Biochemist: The target is a bacterial rubrerythrin diiron-binding domain-containing protein, possibly a single domain of it: MLTGKEDLIQSLIEAYLMEKGTMDFYSHAAAKALNHDAGKMFGELSLWEHKHMDFIGYLYQSIHEDKDVIGFEEFTKKTDASVTEAGITVKDLEAKLEKHEFVDDIGALILALEIEGKSYSLYSKLAKSAVDTNAKVVFQEMSEQETKHIEYLKKIRQKLTEL

The starting design is a 91-residue minibinder: MTAEEIIKLIKSSDPDIVDKGFVEISNLADYIFNHPDELDFDLDETIIGFEEAIENLKAIDDEDKKIFIQNRIILLEALIKRLNIIIKERQ

The predicted pose of the binder on its target:
Amino acid sequence: MLTGKEDLIQSLIEAYLMEKGTMDFYSHAAAKALNHDAGKMFGELSLWEHKHMDFIGYLYQSIHEDKDVIGFEEFTKKTDASVTEAGITVKDLEAKLEKHEFVDDIGALILALEIEGKSYSLYSKLAKSAVDTNAKVVFQEMSEQETKHIEYLKKIRQKLTEL
Amino acid sequence: MTAEEIIKLIKSSDPDIVDKGFVEISNLADYIFNHPDELDFDLDETIIGFEEAIENLKAIDDEDKKIFIQNRIILLEALIKRLNIIIKERQ
């Protein structure tokens, strides 16, 4: 069992890979979307996941170099440009993330909700088990971001199913 | 995968099998919402299966999975509602 800094670094690597897979999924869903509004919304979610990857990369680099960290909102104010390669140097582990296949927008939405639900569950569990105070704050913040994505996905569901 | 096979997966006691079931259900859901005239399975039995899966999900007591479980229940409830509409339209 890893503790302290090592647990946080491993968790950030796992979070980065999950966010990368989620970003790629949303980009794919946007490109394949049959409903114009759904396509636009999936595209916005893909861009938002990209900002999460930038934030995770920033946190990883800051902790790896024993620097003080800032919160997500302050981070986004200080960075005007997207950082497409967030500075995580632990290799391209993206290929290990399983990609989900879907037929059209409703299928993509269902898979999106499953992915975001898994992310929420992971971050919630990590926040509860983290010993380091900065780690708790980070994972709690990430779990809150996942709930915002789930709320947005529910709006897409209502548009596609009128339910 | 057939509707009957998917229901068996989502009713499993093994969480990994349930997870597979909820991935597989996405294509069935597309057909239920978008292709109601092409459904070739017993709609009433499928509704019963979904209702039983909802009961299994409600029995899970895991705060870390709370939103995850809620999303699955909402999905199954939407599918049940859609299937009931399809059944009424066929009468």

How does it sit?

Structural biologist: Its second and fourth helices and a loop lie against target helices and neighboring loops. Every residue we discuss numbered 100 or above is the target's. None of these binders has been made or tested, so structures and outcomes alike are predictions. Each mutant is compared with the template, the best design so far.

Biochemist: What happens with Lys65 to Asn and Ile67 to Glu?

Structural biologist: Loop residue Lys65 grazes target Ser121, while Ile67, on helix 4, rests against Tyr120 and Ile150. The mutant ranks lower, with no reliable placement. A carboxylate probably suits that hydrophobic patch poorly, though either mutation could contribute.

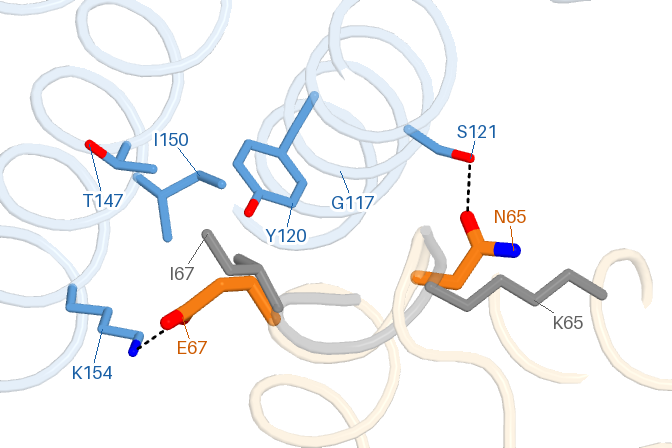
Ile67 to Glu and Lys65 to Asn, with old side chains gray, new ones orange, and target residues including Tyr120, Ser121 and Ile150 blue. Dashes in these pictures mark polar contacts in a single prediction; a bond that most other predictions lack is treated as absent in the text.

Biochemist: And Asp64 to Asn with Ala78 to Leu?

Structural biologist: In the loop, Asp64 hydrogen-bonds to target Ser121 and Ser124, touches Lys125 and forms a salt bridge with Lys128. Ala78, on helix 4, hardly reaches Leu163. This pair ranks far higher and becomes the template. Asn64 trades the salt bridge for a hydrogen bond and keeps the other contacts, while Leu78 lies against Arg157, Thr161 and Leu163. Leucine plausibly fills space that alanine leaves empty, but neither mutation is isolated.

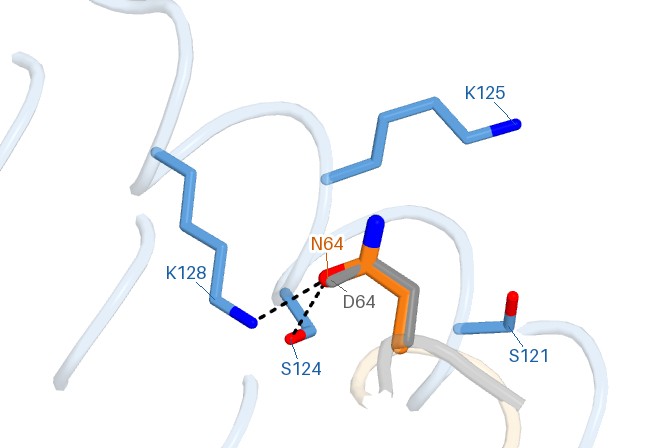
Asp64 to Asn beside target Ser121, Ser124, Lys125 and Lys128.

Biochemist: What about Phe22 to Lys with Phe68 to Leu?

Structural biologist: Phe22, on helix 2, brushes target Ile110 and Glu114. Phe68, on helix 4, covers Glu114, Gly117 and Lys118. The result ranks far lower and lacks a dependable pose. A charge near Ile110 may be costly, although this pair alone cannot assign blame.

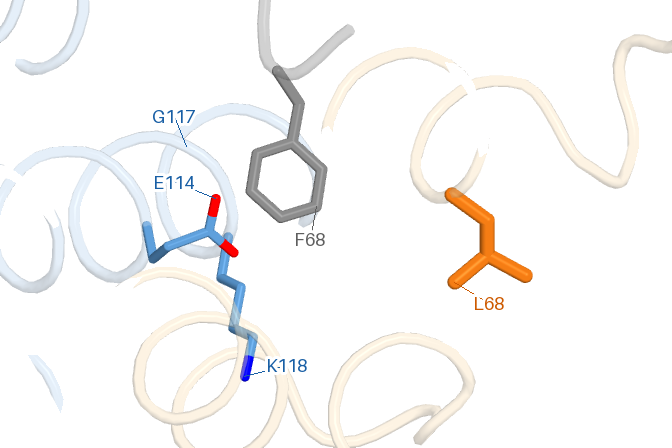
Phe68 to Leu, overlaid on the template's pose, near target Glu114, Gly117 and Lys118.

Biochemist: Asn71 to Tyr and Leu75 to Trp?

Structural biologist: Both are on helix 4, where Asn71 lightly touches target Leu113, Ile150 and Lys154, and Leu75 rests on Ile110. Together the mutations rank far lower. No convincing complex emerges, perhaps because the rings are too bulky to fit between the helices.

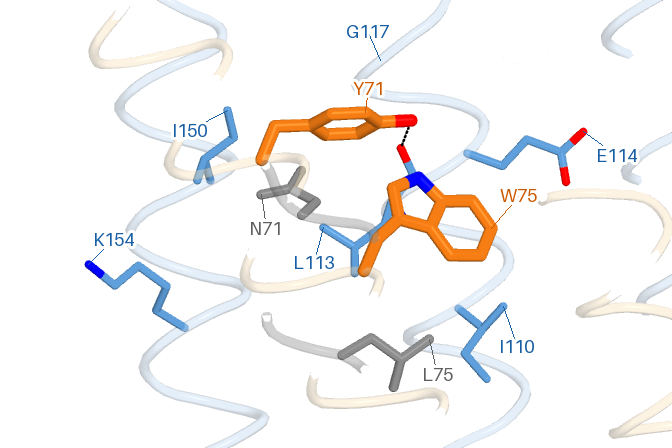
Asn71 to Tyr and Leu75 to Trp near target Ile110, Leu113, Ile150 and Lys154.

Biochemist: How about Leu78 to Ala with Ile85 to Ser?

Structural biologist: Leu78 contacts target Arg157, Thr161 and Leu163, and Ile85, further along helix 4, just reaches Leu163. This mutant ranks far lower, and its placement is uncertain. Shortening both side chains probably removes useful hydrophobic cover around Leu163.

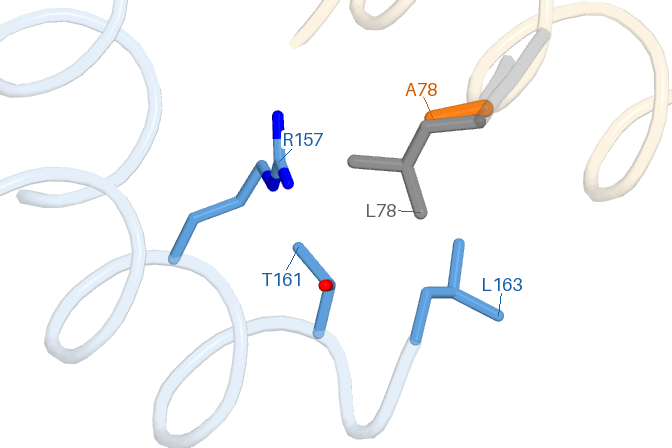
Leu78 to Ala beside target Arg157, Thr161 and Leu163.

Biochemist: What does Glu63 to Lys do?

Structural biologist: Glu63, in the loop, makes only glancing contact with target Lys128. Reversing its charge ranks far lower and leaves no trustworthy pose. Repulsion from Lys128 is plausible, but so slight a contact doesn't fully explain the drop.

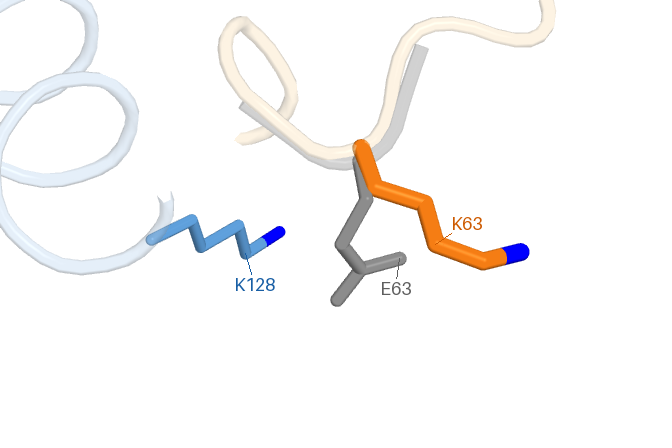
Glu63 to Lys, overlaid on the template's pose, near target Lys128.

Biochemist: And Ser26 to Leu with Ile67 to Leu?

Structural biologist: Ser26, on helix 2, nestles against target Gly107, Ile110 and Leu111. Ile67 here meets Tyr120, Thr147 and Ile150. The pair ranks far lower, without a clear docking arrangement. Leucine may be too long opposite Gly107, or its different branching may fit poorly at 67.

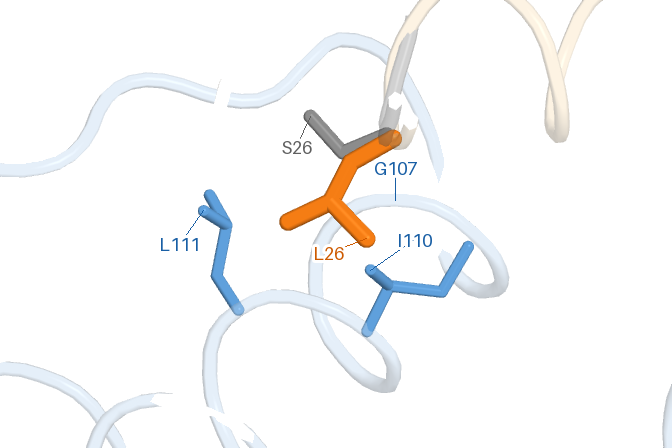
Ser26 to Leu, overlaid on the template's pose, against target Gly107, Ile110 and Leu111.

Biochemist: What of Asn64 to His and Ile67 to Arg?

Structural biologist: Asn64 hydrogen-bonds to target Ser121, Ser124 and Lys128, and Ile67 occupies the Tyr120 patch. This mutant ranks far lower. Its contacts are unresolved, but histidine could disturb the hydrogen bonds, and arginine brings length and charge to a largely nonpolar surface.

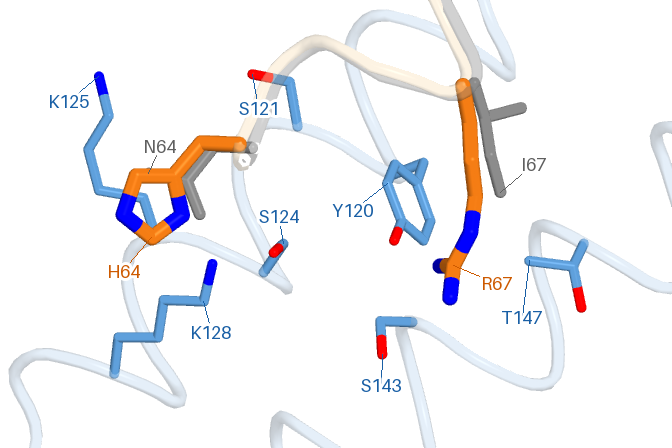
Ile67 to Arg and Asn64 to His, overlaid on the template's pose, near target Tyr120, Ser121, Ser124 and Lys128.

Biochemist: Asp19 to Trp with Lys65 to Thr?

Structural biologist: Asp19, on helix 2, skims target Lys118, as Lys65 does Ser121. The combination ranks far lower and cannot be placed reliably. Those faint contacts explain little, though a large ring replacing an acid near Lys118 might be unfavorable.

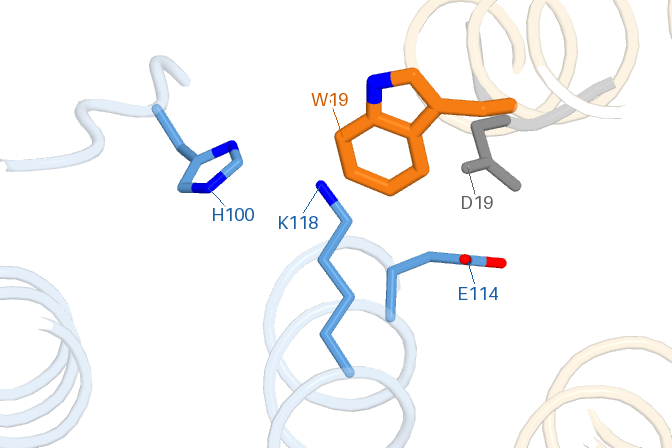
Asp19 to Trp near target His100, Glu114 and Lys118.

Biochemist: How does Asn71 to Phe fare alone?

Structural biologist: Asn71 sits just within reach of target Leu113, Ile150 and Lys154. Phenylalanine ranks far lower, with no settled pose. Alongside the tyrosine-containing mutant, this suggests that the position lacks room for a ring or needs a small polar group.

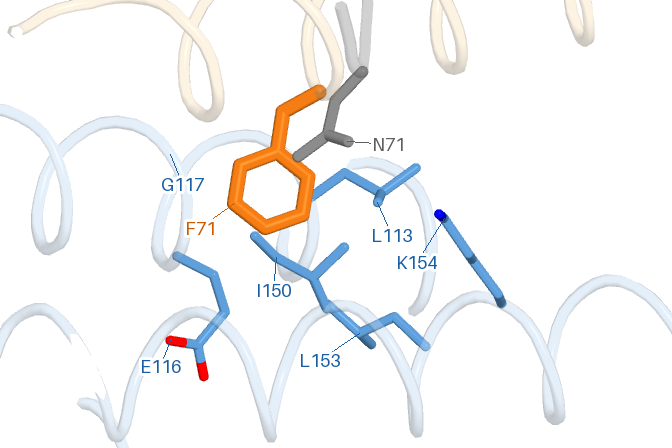
Asn71 to Phe among target Leu113, Gly117, Ile150 and Lys154.

Biochemist: And Arg72 to Gln?

Structural biologist: Arg72, on helix 4, forms a salt bridge with target Glu114. The mutant ranks far lower, and its position on the target is uncertain. Glutamine is shorter and neutral, so losing the charge pair is the likely cause.

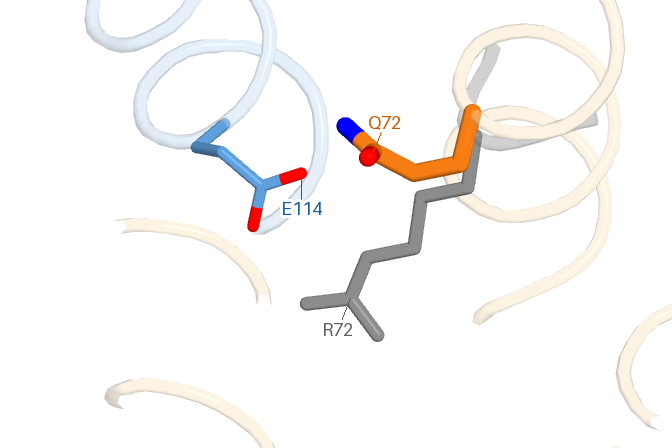
Arg72 to Gln, overlaid on the template's pose, opposite target Glu114.

Biochemist: What about Phe68 to Leu by itself?

Structural biologist: Phe68 lies across target Glu114, Gly117 and Lys118. Leucine ranks far higher and enters the template. It keeps the Gly117 and Lys118 contacts but leaves Glu114. Elsewhere, Asp19 settles against Lys118, while Asp30 loses contact with Ile106 and Leu78 with Thr161. The smaller side chain may let the helices seat better. This also points to Phe22 to Lys as the liability in the earlier pairing.

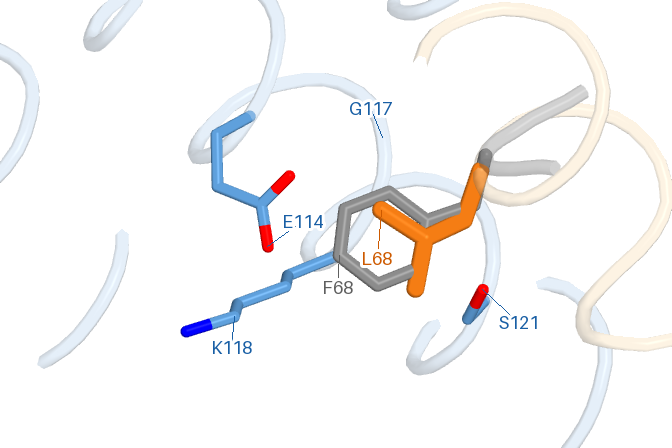
Phe68 to Leu beside target Glu114, Gly117, Lys118 and Ser121.

Biochemist: What happens with Asp30 to Ser and Ile74 to Glu?

Structural biologist: Asp30, on helix 2, touches target Gly107 and lies near the similarly charged Asp104. Ile74, on helix 4, grazes Lys154 and Arg157. The mutant ranks higher, so both mutations carry forward. Ser30 hydrogen-bonds to Asp104 and the Gly107 backbone, and Glu74 forms a salt bridge with Lys154. Relieved repulsion, the new charge pair or both could account for the gain.

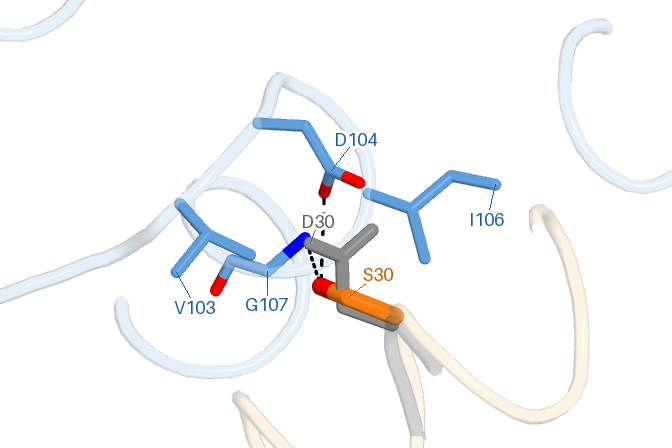
Asp30 to Ser near target Asp104, Ile106 and Gly107.

Biochemist: Ser26 to Thr with Ile67 to Val?

Structural biologist: Ser26 meets target Gly107, Ile110 and Leu111, and Ile67 now rests on Tyr120. The ranking is about level, so the template stays. Thr26 keeps Ile110 and Leu111 but loses Gly107, and Val67 retains Tyr120. Asn71 gains a hydrogen bond to the Leu113 backbone, while Val23 leaves His100. These compact replacements seem to preserve enough of the fit.

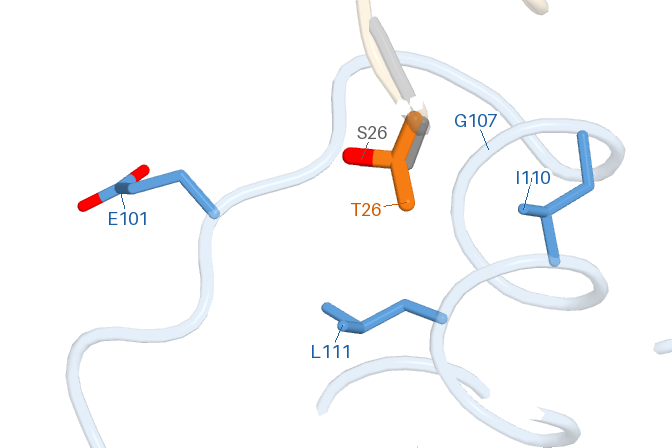
Ser26 to Thr beside target Gly107, Ile110 and Leu111.

Biochemist: And Ser26 to Val with Asn34 to Arg?

Structural biologist: Ser26 has those same neighbors, and Asn34, also on helix 2, hydrogen-bonds to target Asp104. This ranks about the same and is not kept. Val26 touches Gly107 and Leu111, Arg34 forms a salt bridge with Asp104, and Asn71 bonds to the Leu113 backbone. However, Val23 loses Leu111 and Ser30 loses its bond to Gly107, so gains and losses may cancel.

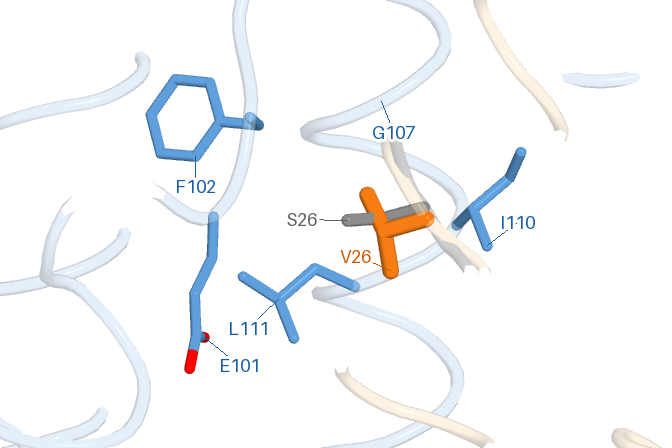
Ser26 to Val near target Phe102, Gly107, Ile110 and Leu111.

Biochemist: What does Arg82 to Lys do?

Structural biologist: Arg82, on helix 4, scarcely contacts target Leu163. The ranking hardly moves, and the template stands. Lys82 rests against Leu163, and Asn71 again bonds to the Leu113 backbone. Asn64 loses its bond to Lys128, while Arg72 is no longer close to the positive Lys118. Keeping a long, positive side chain probably makes this a mild exchange.

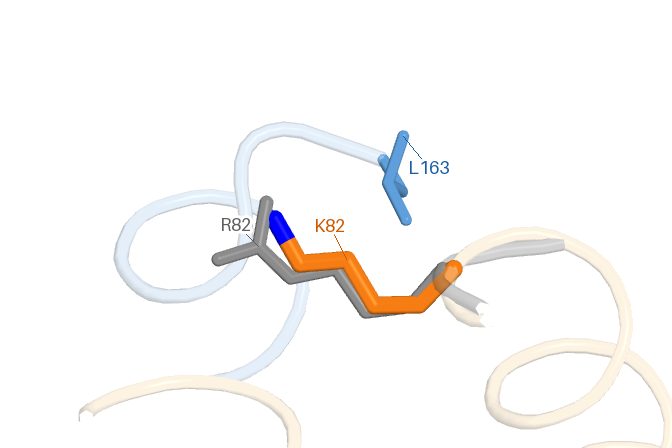
Arg82 to Lys beside target Leu163.

Biochemist: Which design ranks highest overall?

Structural biologist: The one carrying Asp30 to Ser, Asp64 to Asn, Phe68 to Leu, Ile74 to Glu and Ala78 to Leu. It ranks far higher than the start, with a confidently predicted interface: MTAEEIIKLIKSSDPDIVDKGFVEISNLASYIFNHPDELDFDLDETIIGFEEAIENLKAIDDENKKILIQNRIELLELLIKRLNIIIKERQ

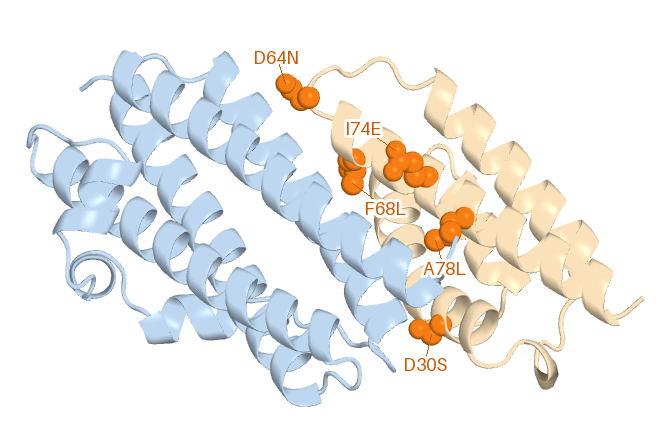
The final complex, with the target pale blue, the binder pale orange and side chains that differ from the start as orange spheres.

Biochemist: So what does this target want from a binder?

Structural biologist: The predictions favor moderately sized aliphatic side chains along binder helix 4: Ile67 on target Tyr120, Leu68 over Gly117 and Lys118, Leu75 on Ile110, and Leu78 against Arg157 and Leu163. Leu68 is the only gain isolated by a single mutation. On helix 2, Val23 meets Leu111, Phe33 covers Ile106, Thr161 and Leu163, and position 26 suits something compact, such as serine, threonine or valine.

Around that packing, they favor matched polar partners: Arg72 with target Glu114, Glu74 with Lys154, Ser30 and Asn34 with Asp104, and Asn64 with Ser121, Ser124 and Lys128.

They disfavor an aromatic ring at binder position 71, lysine at 63 and glutamine at 72. Paired mutations also caution, less certainly, against charge at 22 or 67, bulk at 19, 26 or 75, and trimming 78 and 85 together.